# Swapping side chains on a ferredoxin minibinder

The target is a 4Fe-4S ferredoxin from Chloroflexota.

Target sequence: MNGMLSVDAKKCMGCYACEIACKEVHGIPPEKLSWIKVVRSDAASSEAEKRGHYLLMVCVHCASPPCVEACPEGVIAQREDGIVLIDSADCTGCELCMEACPYGAIFFSEEDGVAFKCDLCLERVERELWPSCVQHCFAQAFCFEPVG

Starting binder: QRFLYRLEYFKEYFEQKEIDDDSMMAFLISLVRTGANPEEIVDYLFEHVDFDGYSKEEMLKFLDSYVELR

Folding the sequences together gives this model.
Amino acid sequence: MNGMLSVDAKKCMGCYACEIACKEVHGIPPEKLSWIKVVRSDAASSEAEKRGHYLLMVCVHCASPPCVEACPEGVIAQREDGIVLIDSADCTGCELCMEACPYGAIFFSEEDGVAFKCDLCLERVERELWPSCVQHCFAQAFCFEPVG
Amino acid sequence: QRFLYRLEYFKEYFEQKEIDDDSMMAFLISLVRTGANPEEIVDYLFEHVDFDGYSKEEMLKFLDSYVELR
Repeated sequence: MNGMLSVDAKKCMGCYACEIACKEVHGIPPEKLSWIKVVRSDAASSEAEKRGHYLLMVCVHCASPPCVEACPEGVIAQREDGIVLIDSADCTGCELCMEACPYGAIFFSEEDGVAFKCDLCLERVERELWPSCVQHCFAQAFCFEPVG
Repeated sequence: QRFLYRLEYFKEYFEQKEIDDDSMMAFLISLVRTGANPEEIVDYLFEHVDFDGYSKEEMLKFLDSYVELR
């Protein structure tokens, strides 16, 4: 496991409950991006094999986060508990962190000109609750392991 | 009440993405396991989504089986 969250995409059933839960908990309107993304990799898949494979672009809150090292402004930091946060208010929009993320899990707001990413539902985790995406995934495609 | 918000988001996903029956059922189960009322889910779905192969009674019975697993 490379971080606090791991993903087994082979279990994903493509229900989008995780994206919807993410929008709900963070107050994201329906037309805007959630802080995670499910992408169907084969639009012409066979029903017999369920070839509709899914890619989950999810921040795993890496143990050695390349996005922290890539940010020239120092606005991305890893907390002592392992959670990786971005201060988007101080982001200059260079997008280097997006190139550095091996999971494609850092997104860009064209409206605000800044990068944004999952915060591992910090407020929930501090109350000893699961991240909302984990709680709502019936397929159990996520494994959440708080470090510490 | 909170699940209606998520049902409306899901309706938009269903209209914009090719979501098969298994994917839809997984979403509905996730609603029930987090506290949604199966009768309200079924009422919404049969008003707003065109199903093939399922009756309202069959869907309700299916979702009711997940209420006890909350």

All structures and outcomes here are computed by a prediction model rather than measured, so real binding may differ.

## Y13V/A26M

The first candidate, Y13V/A26M, ranks lower than the starting design, which remains the parent. In the parent, binder Y13 lies against target Y16, E19 and I20 and hydrogen-bonds to E19 and K23, while binder A26 sits against target M13 and C15. Valine has neither the reach nor the hydroxyl of tyrosine, and methionine needs more room than alanine. The model cannot place the candidate reliably, and either swap could be responsible.

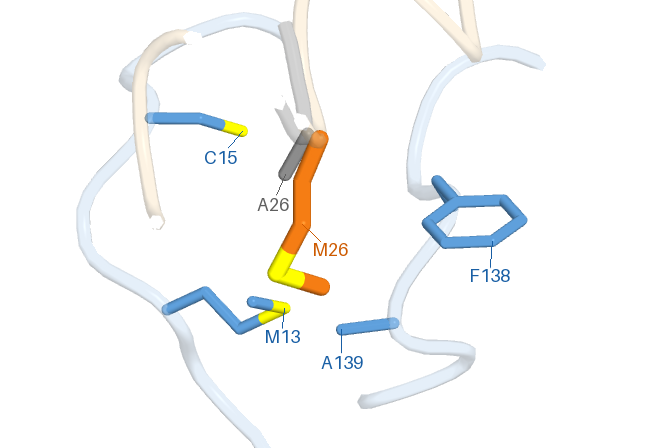
A26M laid onto the parent's pose near target M13, C15, F138 and A139, with the old side chain gray, the new one orange and target residues blue. Here and below, any dashes link polar atoms that lie close in one sampled model; the text counts only contacts that most of the models share.

## Y13H/F27Y

With Y13H/F27Y, the predicted effect is strongly negative. Histidine keeps a ring at binder position 13 but is shorter, and may not span the distance to target E19 and K23. Binder F27, on helix 2, rests on target A17 and I20, a nonpolar patch where an added hydroxyl might find no partner. No dependable pose emerges to test either idea.

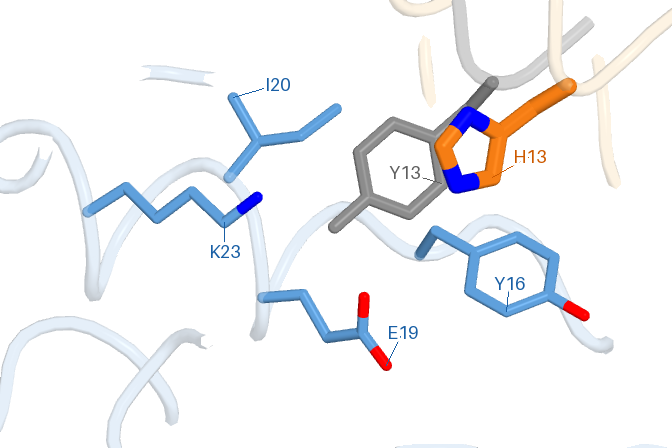
Y13H with target Y16, E19, I20 and K23.

## Y5M/K17R/R33G

The calculation disfavors Y5M/K17R/R33G. In the parent, binder Y5 has no consistent contact with the target, K17 leans on target Y16, and R33 lies against target F138. Lysine to arginine is a mild change, whereas glycine removes the side chain touching F138 and tends to destabilize a helix. That makes R33G a plausible suspect, though the swaps come together and the candidate's placement is uncertain.

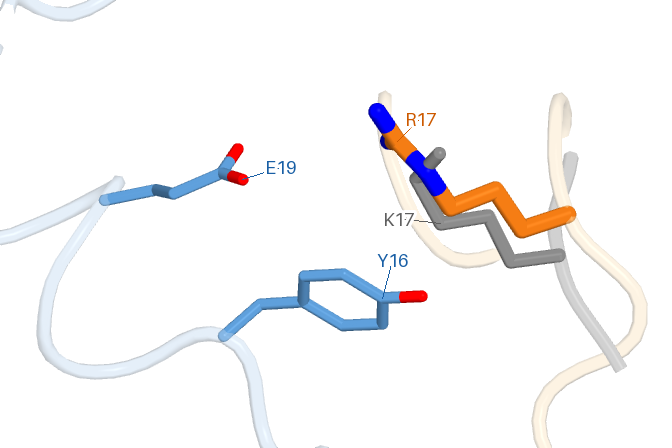
K17R beside target Y16 and E19.

## I29A

I29A brings a predicted gain and becomes the new parent. This helix 2 position touches target F138 both as isoleucine and as alanine. Elsewhere, binder R33 gains a hydrogen bond to the backbone of target C137, and the backbone of binder E18 loses one to target R40. Perhaps the smaller side chain lets the helix settle more comfortably against the F138 loop. Alanine also suits a helix better than branched isoleucine does.

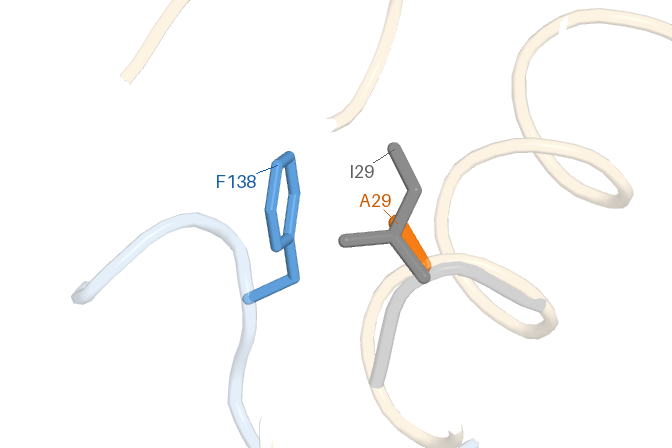
I29A next to target F138.

## R6F/T34N

R6F/T34N is predicted to strengthen binding, and both swaps are carried forward. Binder R6, on helix 1, lies across target I20, E24 and H136, with a salt bridge to E24 and a hydrogen bond to H136. Phenylalanine gives up those polar links but keeps the packing and extends it to target A21, suggesting that this spot welcomes a flat, nonpolar ring.

On helix 2, N34 keeps threonine's contact with target H136 and adds hydrogen bonding to target Q135, including its backbone. An amide can both donate and accept, which suits such partners. Either swap, or both, could account for the gain.

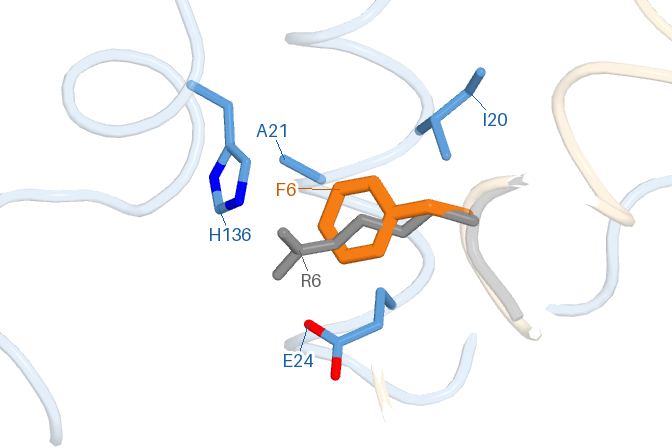
R6F among target I20, A21, E24 and H136.

## A26Q/R70I

A large predicted loss follows from A26Q/R70I, and the model no longer settles on a pose. In the parent, the binder's terminal R70 touches target F138, and A26 is tucked against target M13 and C15. Glutamine may be too long for that space, as methionine may have been, but the loss of arginine's reach could also matter.

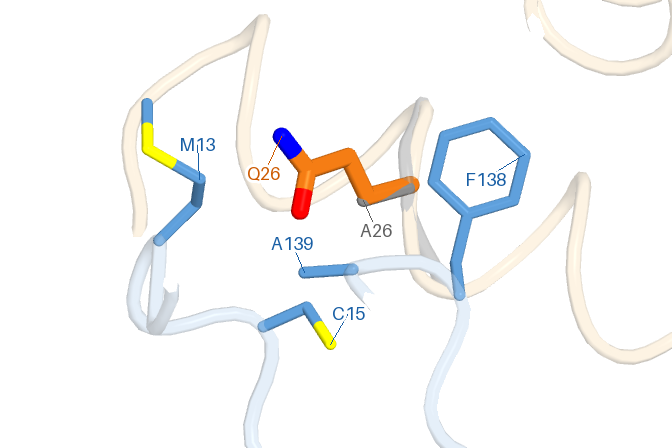
A26Q with target M13, C15, F138 and A139.

## N34L

On its own, N34L ranks far lower than the parent and yields no trustworthy complex. Leucine is close to asparagine in size, but its side chain cannot hydrogen-bond to target Q135. Since threonine is also accommodated at binder position 34, the likely preference beside target Q135 and H136 is for something small and polar.

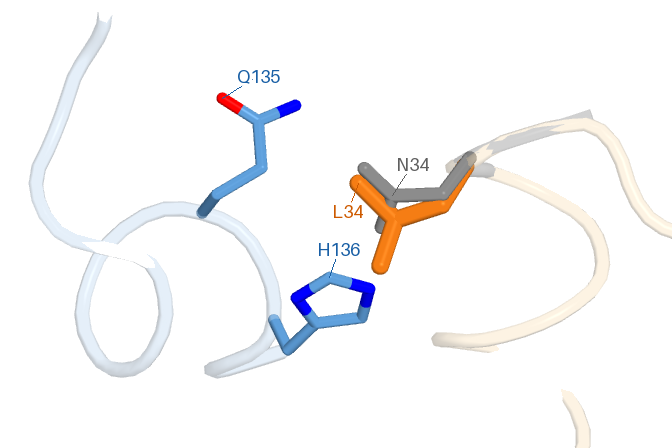
N34L laid onto the parent's pose beside target Q135 and H136.

## F6L/A26E

F6L/A26E is strongly disfavored by the calculation. Leucine keeps binder position 6 nonpolar, but offers less surface than a ring to cover target I20, A21, E24 and H136. Glutamate puts both bulk and charge where binder A26 meets target M13 and C15. With the binding mode unresolved, these remain possibilities.

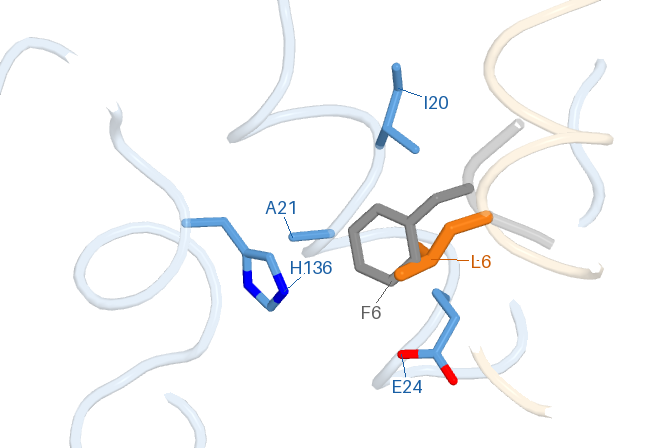
F6L with target I20, A21, E24 and H136.

## S30K

The single swap S30K is predicted to weaken binding sharply. In the parent, binder S30 hydrogen-bonds to the backbone of target H136, a short link that implies helix 2 runs close to the target here. A long, charged lysine probably cannot fit the gap or reproduce that bond, and the model finds no convincing placement.

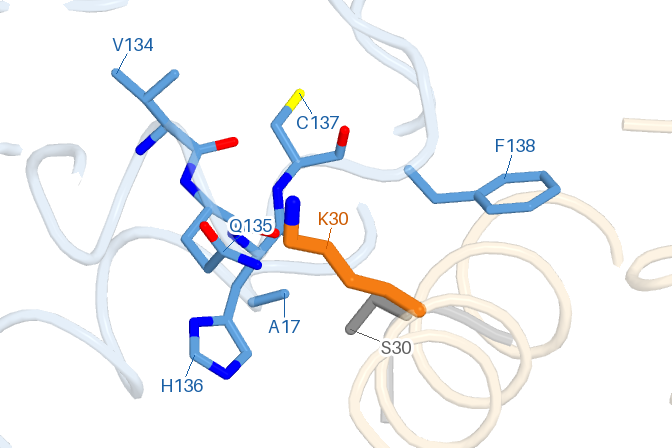
S30K laid onto the parent's pose near target A17 and the stretch from V134 to F138.

## F27V/N34Y/Y66E

For F27V/N34Y/Y66E the predicted effect is heavily negative, with no reliable pose. Valine shrinks the binder side chain covering target A17 and I20. Tyrosine puts a large ring where the compact N34 bonds to target Q135. Glutamate replaces the helix 4 ring that rests on target M13 and F138 with a charge. Each could hurt, and their effects cannot be separated.

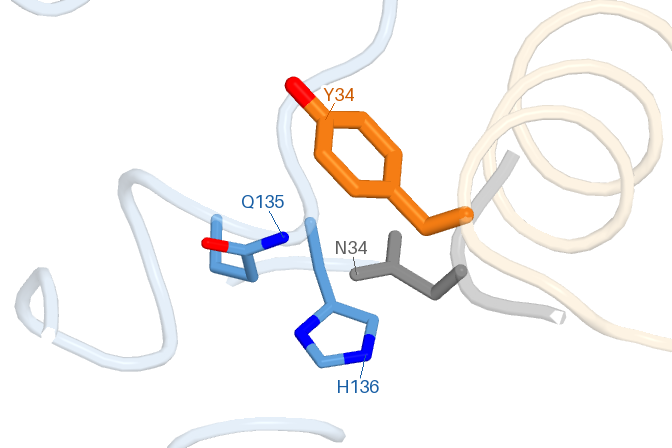
N34Y laid onto the parent's pose next to target Q135 and H136.

## S23G/V67I

S23G/V67I ranks higher and takes over as the parent. Binder S23 gives up its hydrogen bond to the backbone of target M13, and the glycine only grazes M13, G14 and C15. Binder position 67, which had no consistent target contact as valine, just brushes target F138 as isoleucine. The salt bridge from binder R2 to target E24 also disappears. These contacts do not explain the gain, though they suggest the serine's bond is dispensable.

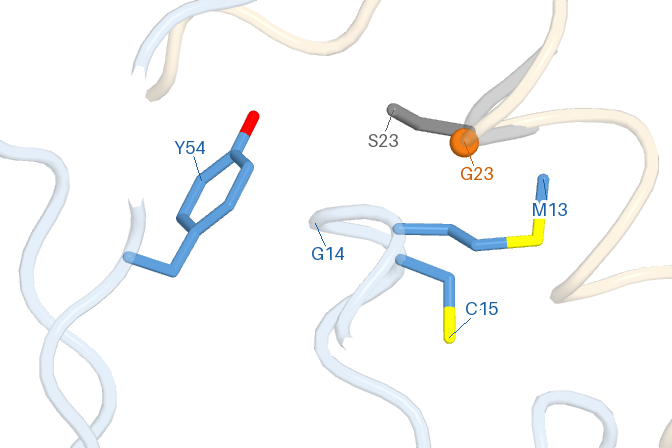
S23G near target M13, G14, C15 and Y54.

## Y13L/I19F/R70V

Y13L/I19F/R70V produces a steep predicted loss. Binder L13 still touches target Y16, but drops tyrosine's packing on E19 and I20 and its hydrogen bonds to E19 and K23. Nearby, binder Y9 gains a bond to target K23 but loses its hold on target I28 and P29, and binder F10 comes off target I20.

Binder F19 adds target C15 to its contact with Y16, while V70 keeps target F138 and loses M13. Most of the lost contacts are on helix 1, which points toward Y13L without proving it.

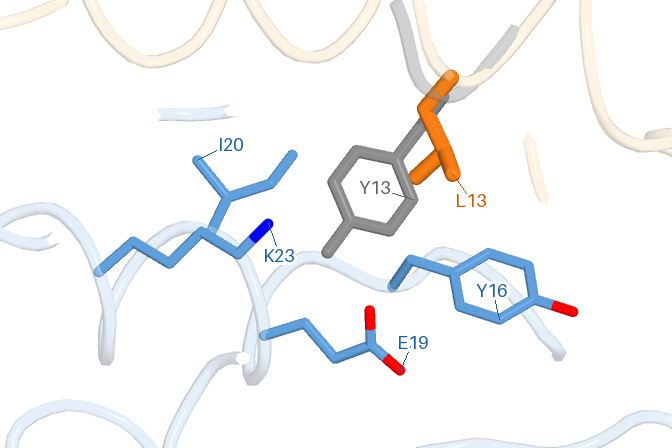
Y13L with target Y16, E19, I20 and K23.

## K17Y/Y66F

The calculation favors K17Y/Y66F, so this pair joins the parent. Each position keeps its partners: binder Y17 lies on target Y16, and binder F66 on target M13 and F138. A ring may offer Y16 a broader, more rigid surface than lysine does, and the nonpolar M13 and F138 seem to have little need of a hydroxyl. Elsewhere, binder R2 regains its salt bridge to target E24, and binder N34 picks up a hydrogen bond to target H136. Neither swap can claim the improvement alone.

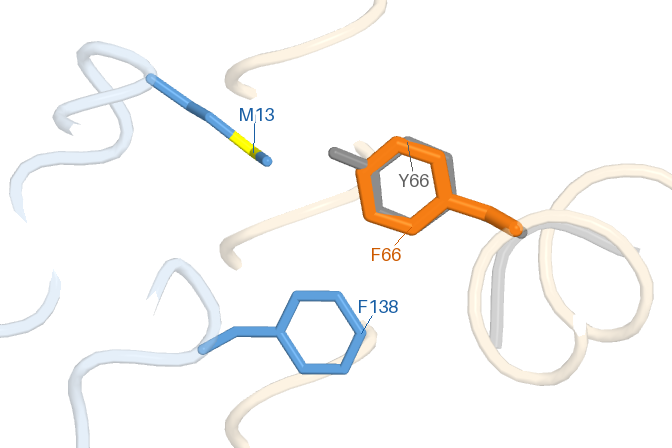
Y66F beside target M13 and F138.

## F6E/I19V

F6E/I19V falls far below the parent in the ranking. Binder E6 touches target I20 and hydrogen-bonds to H136, but loses the ring's wider packing and brings a negative charge close to target E24. Arginine and phenylalanine both avoid that repulsion, making it a likely contributor. Binder V19 still reaches target Y16. The whole pose shifts, and binder N34 loses its bond to target H136, while F66 and R70 slip off target M13 and F138, respectively.

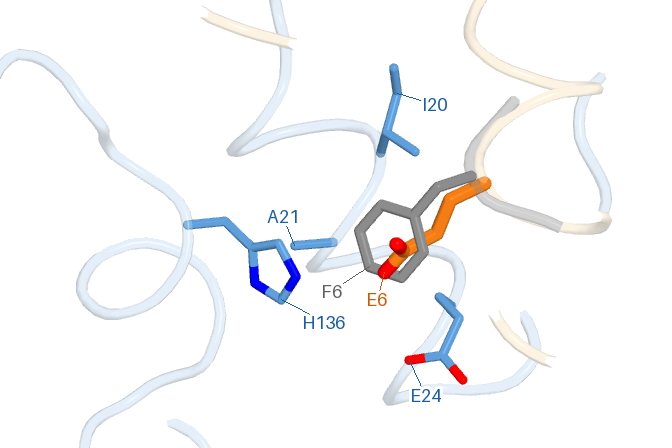
F6E among target I20, A21, E24 and H136.

## F10L/A26K

F10L/A26K is expected to weaken binding greatly, and its position on the target is unclear. Leucine reduces the surface that binder F10 presents to target I20, while lysine brings a long, charged chain toward target M13 and C15. Methionine, glutamine, glutamate and lysine at binder position 26 have now all coincided with an unresolved pose. Their shared feature is size, which suggests crowding, although each came with another swap.

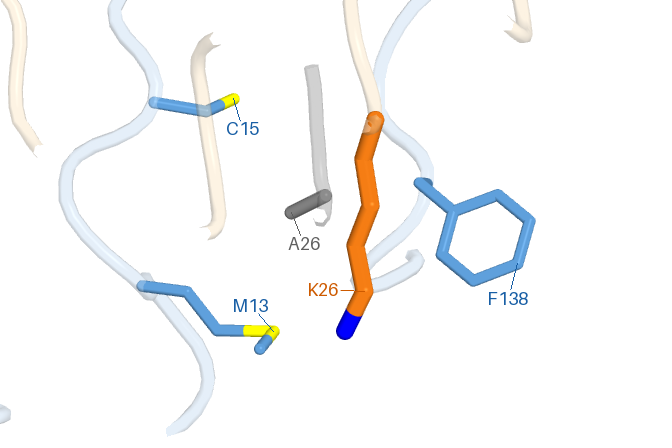
A26K with target M13, C15 and F138.

## F10M/I19A/D20N

The predicted effect of F10M/I19A/D20N is a large loss. Binder M10 only skims target I20, and A19 no longer holds the contact that isoleucine makes with target Y16. Binder position 20 trades a glancing touch on target M13 for a hydrogen bond to target Y54. Binder A26 moves from target C15 toward F138, and the links from binder N34 to target H136 by hydrogen bond and from F66 to target M13 by packing both lapse. The new polar contact apparently cannot make up for the thinner nonpolar packing.

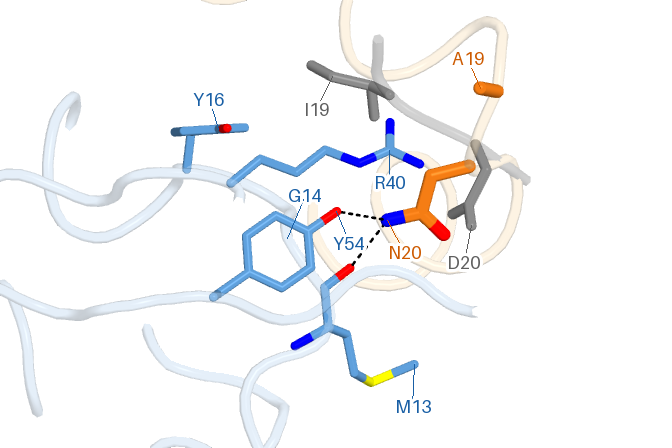
D20N and I19A near target M13, G14, Y16, R40 and Y54.

## E12Y/R33M/Y54F

E12Y/R33M/Y54F comes out as a predicted gain, and all three swaps enter the parent. Binder E12 hardly reaches target P30, whereas tyrosine packs against both P30 and E31. Aromatic rings pair well with proline, and the swap also removes a negative charge from the vicinity of E31. Binder M33 keeps arginine's contact with target F138 using an uncharged chain. Binder position 54 has no steady target contact with either residue.

Binder Y13 now also packs on target K23, and A26 on target F138. In exchange, binder N34 loses its hydrogen bond to target H136, F66 leaves target M13 and R70 leaves F138. The extended helix 1 surface is an appealing explanation, but it is not tested separately.

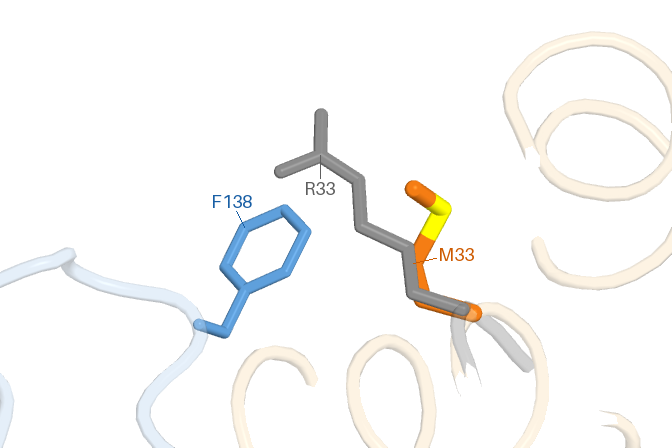
R33M next to target F138.

## Y13R/S30V

With Y13R/S30V, the candidate ranks much lower, and the parent is kept. Binder R13 forms a salt bridge with target E19 and both packs on and hydrogen-bonds to Y16, but it loses tyrosine's contacts with I20 and K23. Binder V30 touches target H136 and F138, yet has no hydroxyl to bond to the H136 backbone. Binder Y9 also leaves target P29, and binder Y17 leaves target Y16. A new salt bridge and extra packing seem to be poor substitutes for what tyrosine and serine provide.

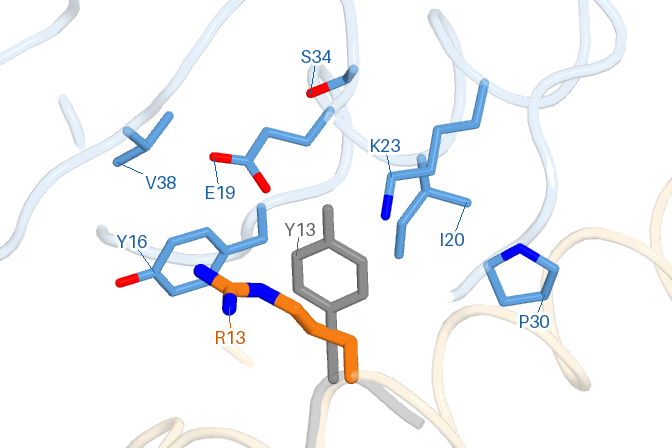
Y13R with target Y16, E19, I20, K23, P30, S34 and V38.

## The resulting design

The best design combines I29A, R6F/T34N, S23G/V67I, K17Y/Y66F and E12Y/R33M/Y54F. It ranks far higher than the starting binder, and its interface is predicted with confidence.

Final binder: QRFLYFLEYFKYYFEQYEIDDDGMMAFLASLVMNGANPEEIVDYLFEHVDFDGFSKEEMLKFLDSFIELR

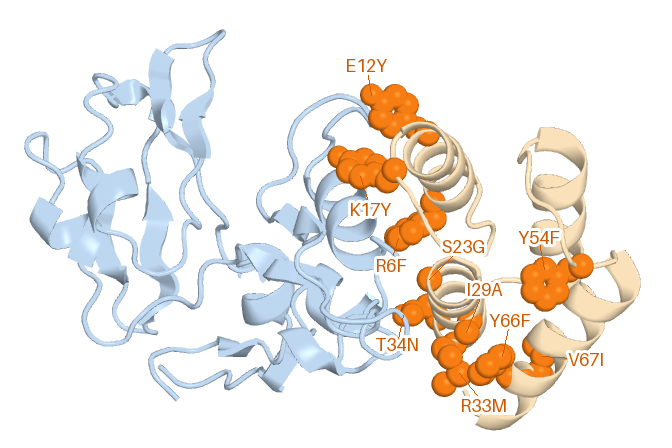
The whole final complex, with the target pale blue, the binder pale orange and side chains that differ from the start as orange spheres.

## What this target wants from a binder

The predictions favor aromatic side chains along binder helix 1. F6 covers target I20, A21, E24 and H136, Y9 and Y12 meet the loop around target P30, and Y13 combines packing with hydrogen bonds to target E19 and K23. Binder Y17 and I19 rest on target Y16, and F27 covers target A17 and I20. Every candidate replacing binder F10, Y13, I19 or F27 ranks lower, although always with other swaps present.

Along the rest of helix 2, the predictions mostly favor small residues: alanine at 26 and 29, serine at 30 for the backbone of target H136, and asparagine at 34 for target Q135. Nonpolar M33 and F66 complete the binder's packing around target F138, and binder D22 forms a salt bridge with target R51.

The calculations argue against lysine at binder position 30 and leucine at 34, each tested alone. Less directly, they warn against long side chains at 26, a negative charge at 6 beside target E24, and giving up the tyrosine at 13.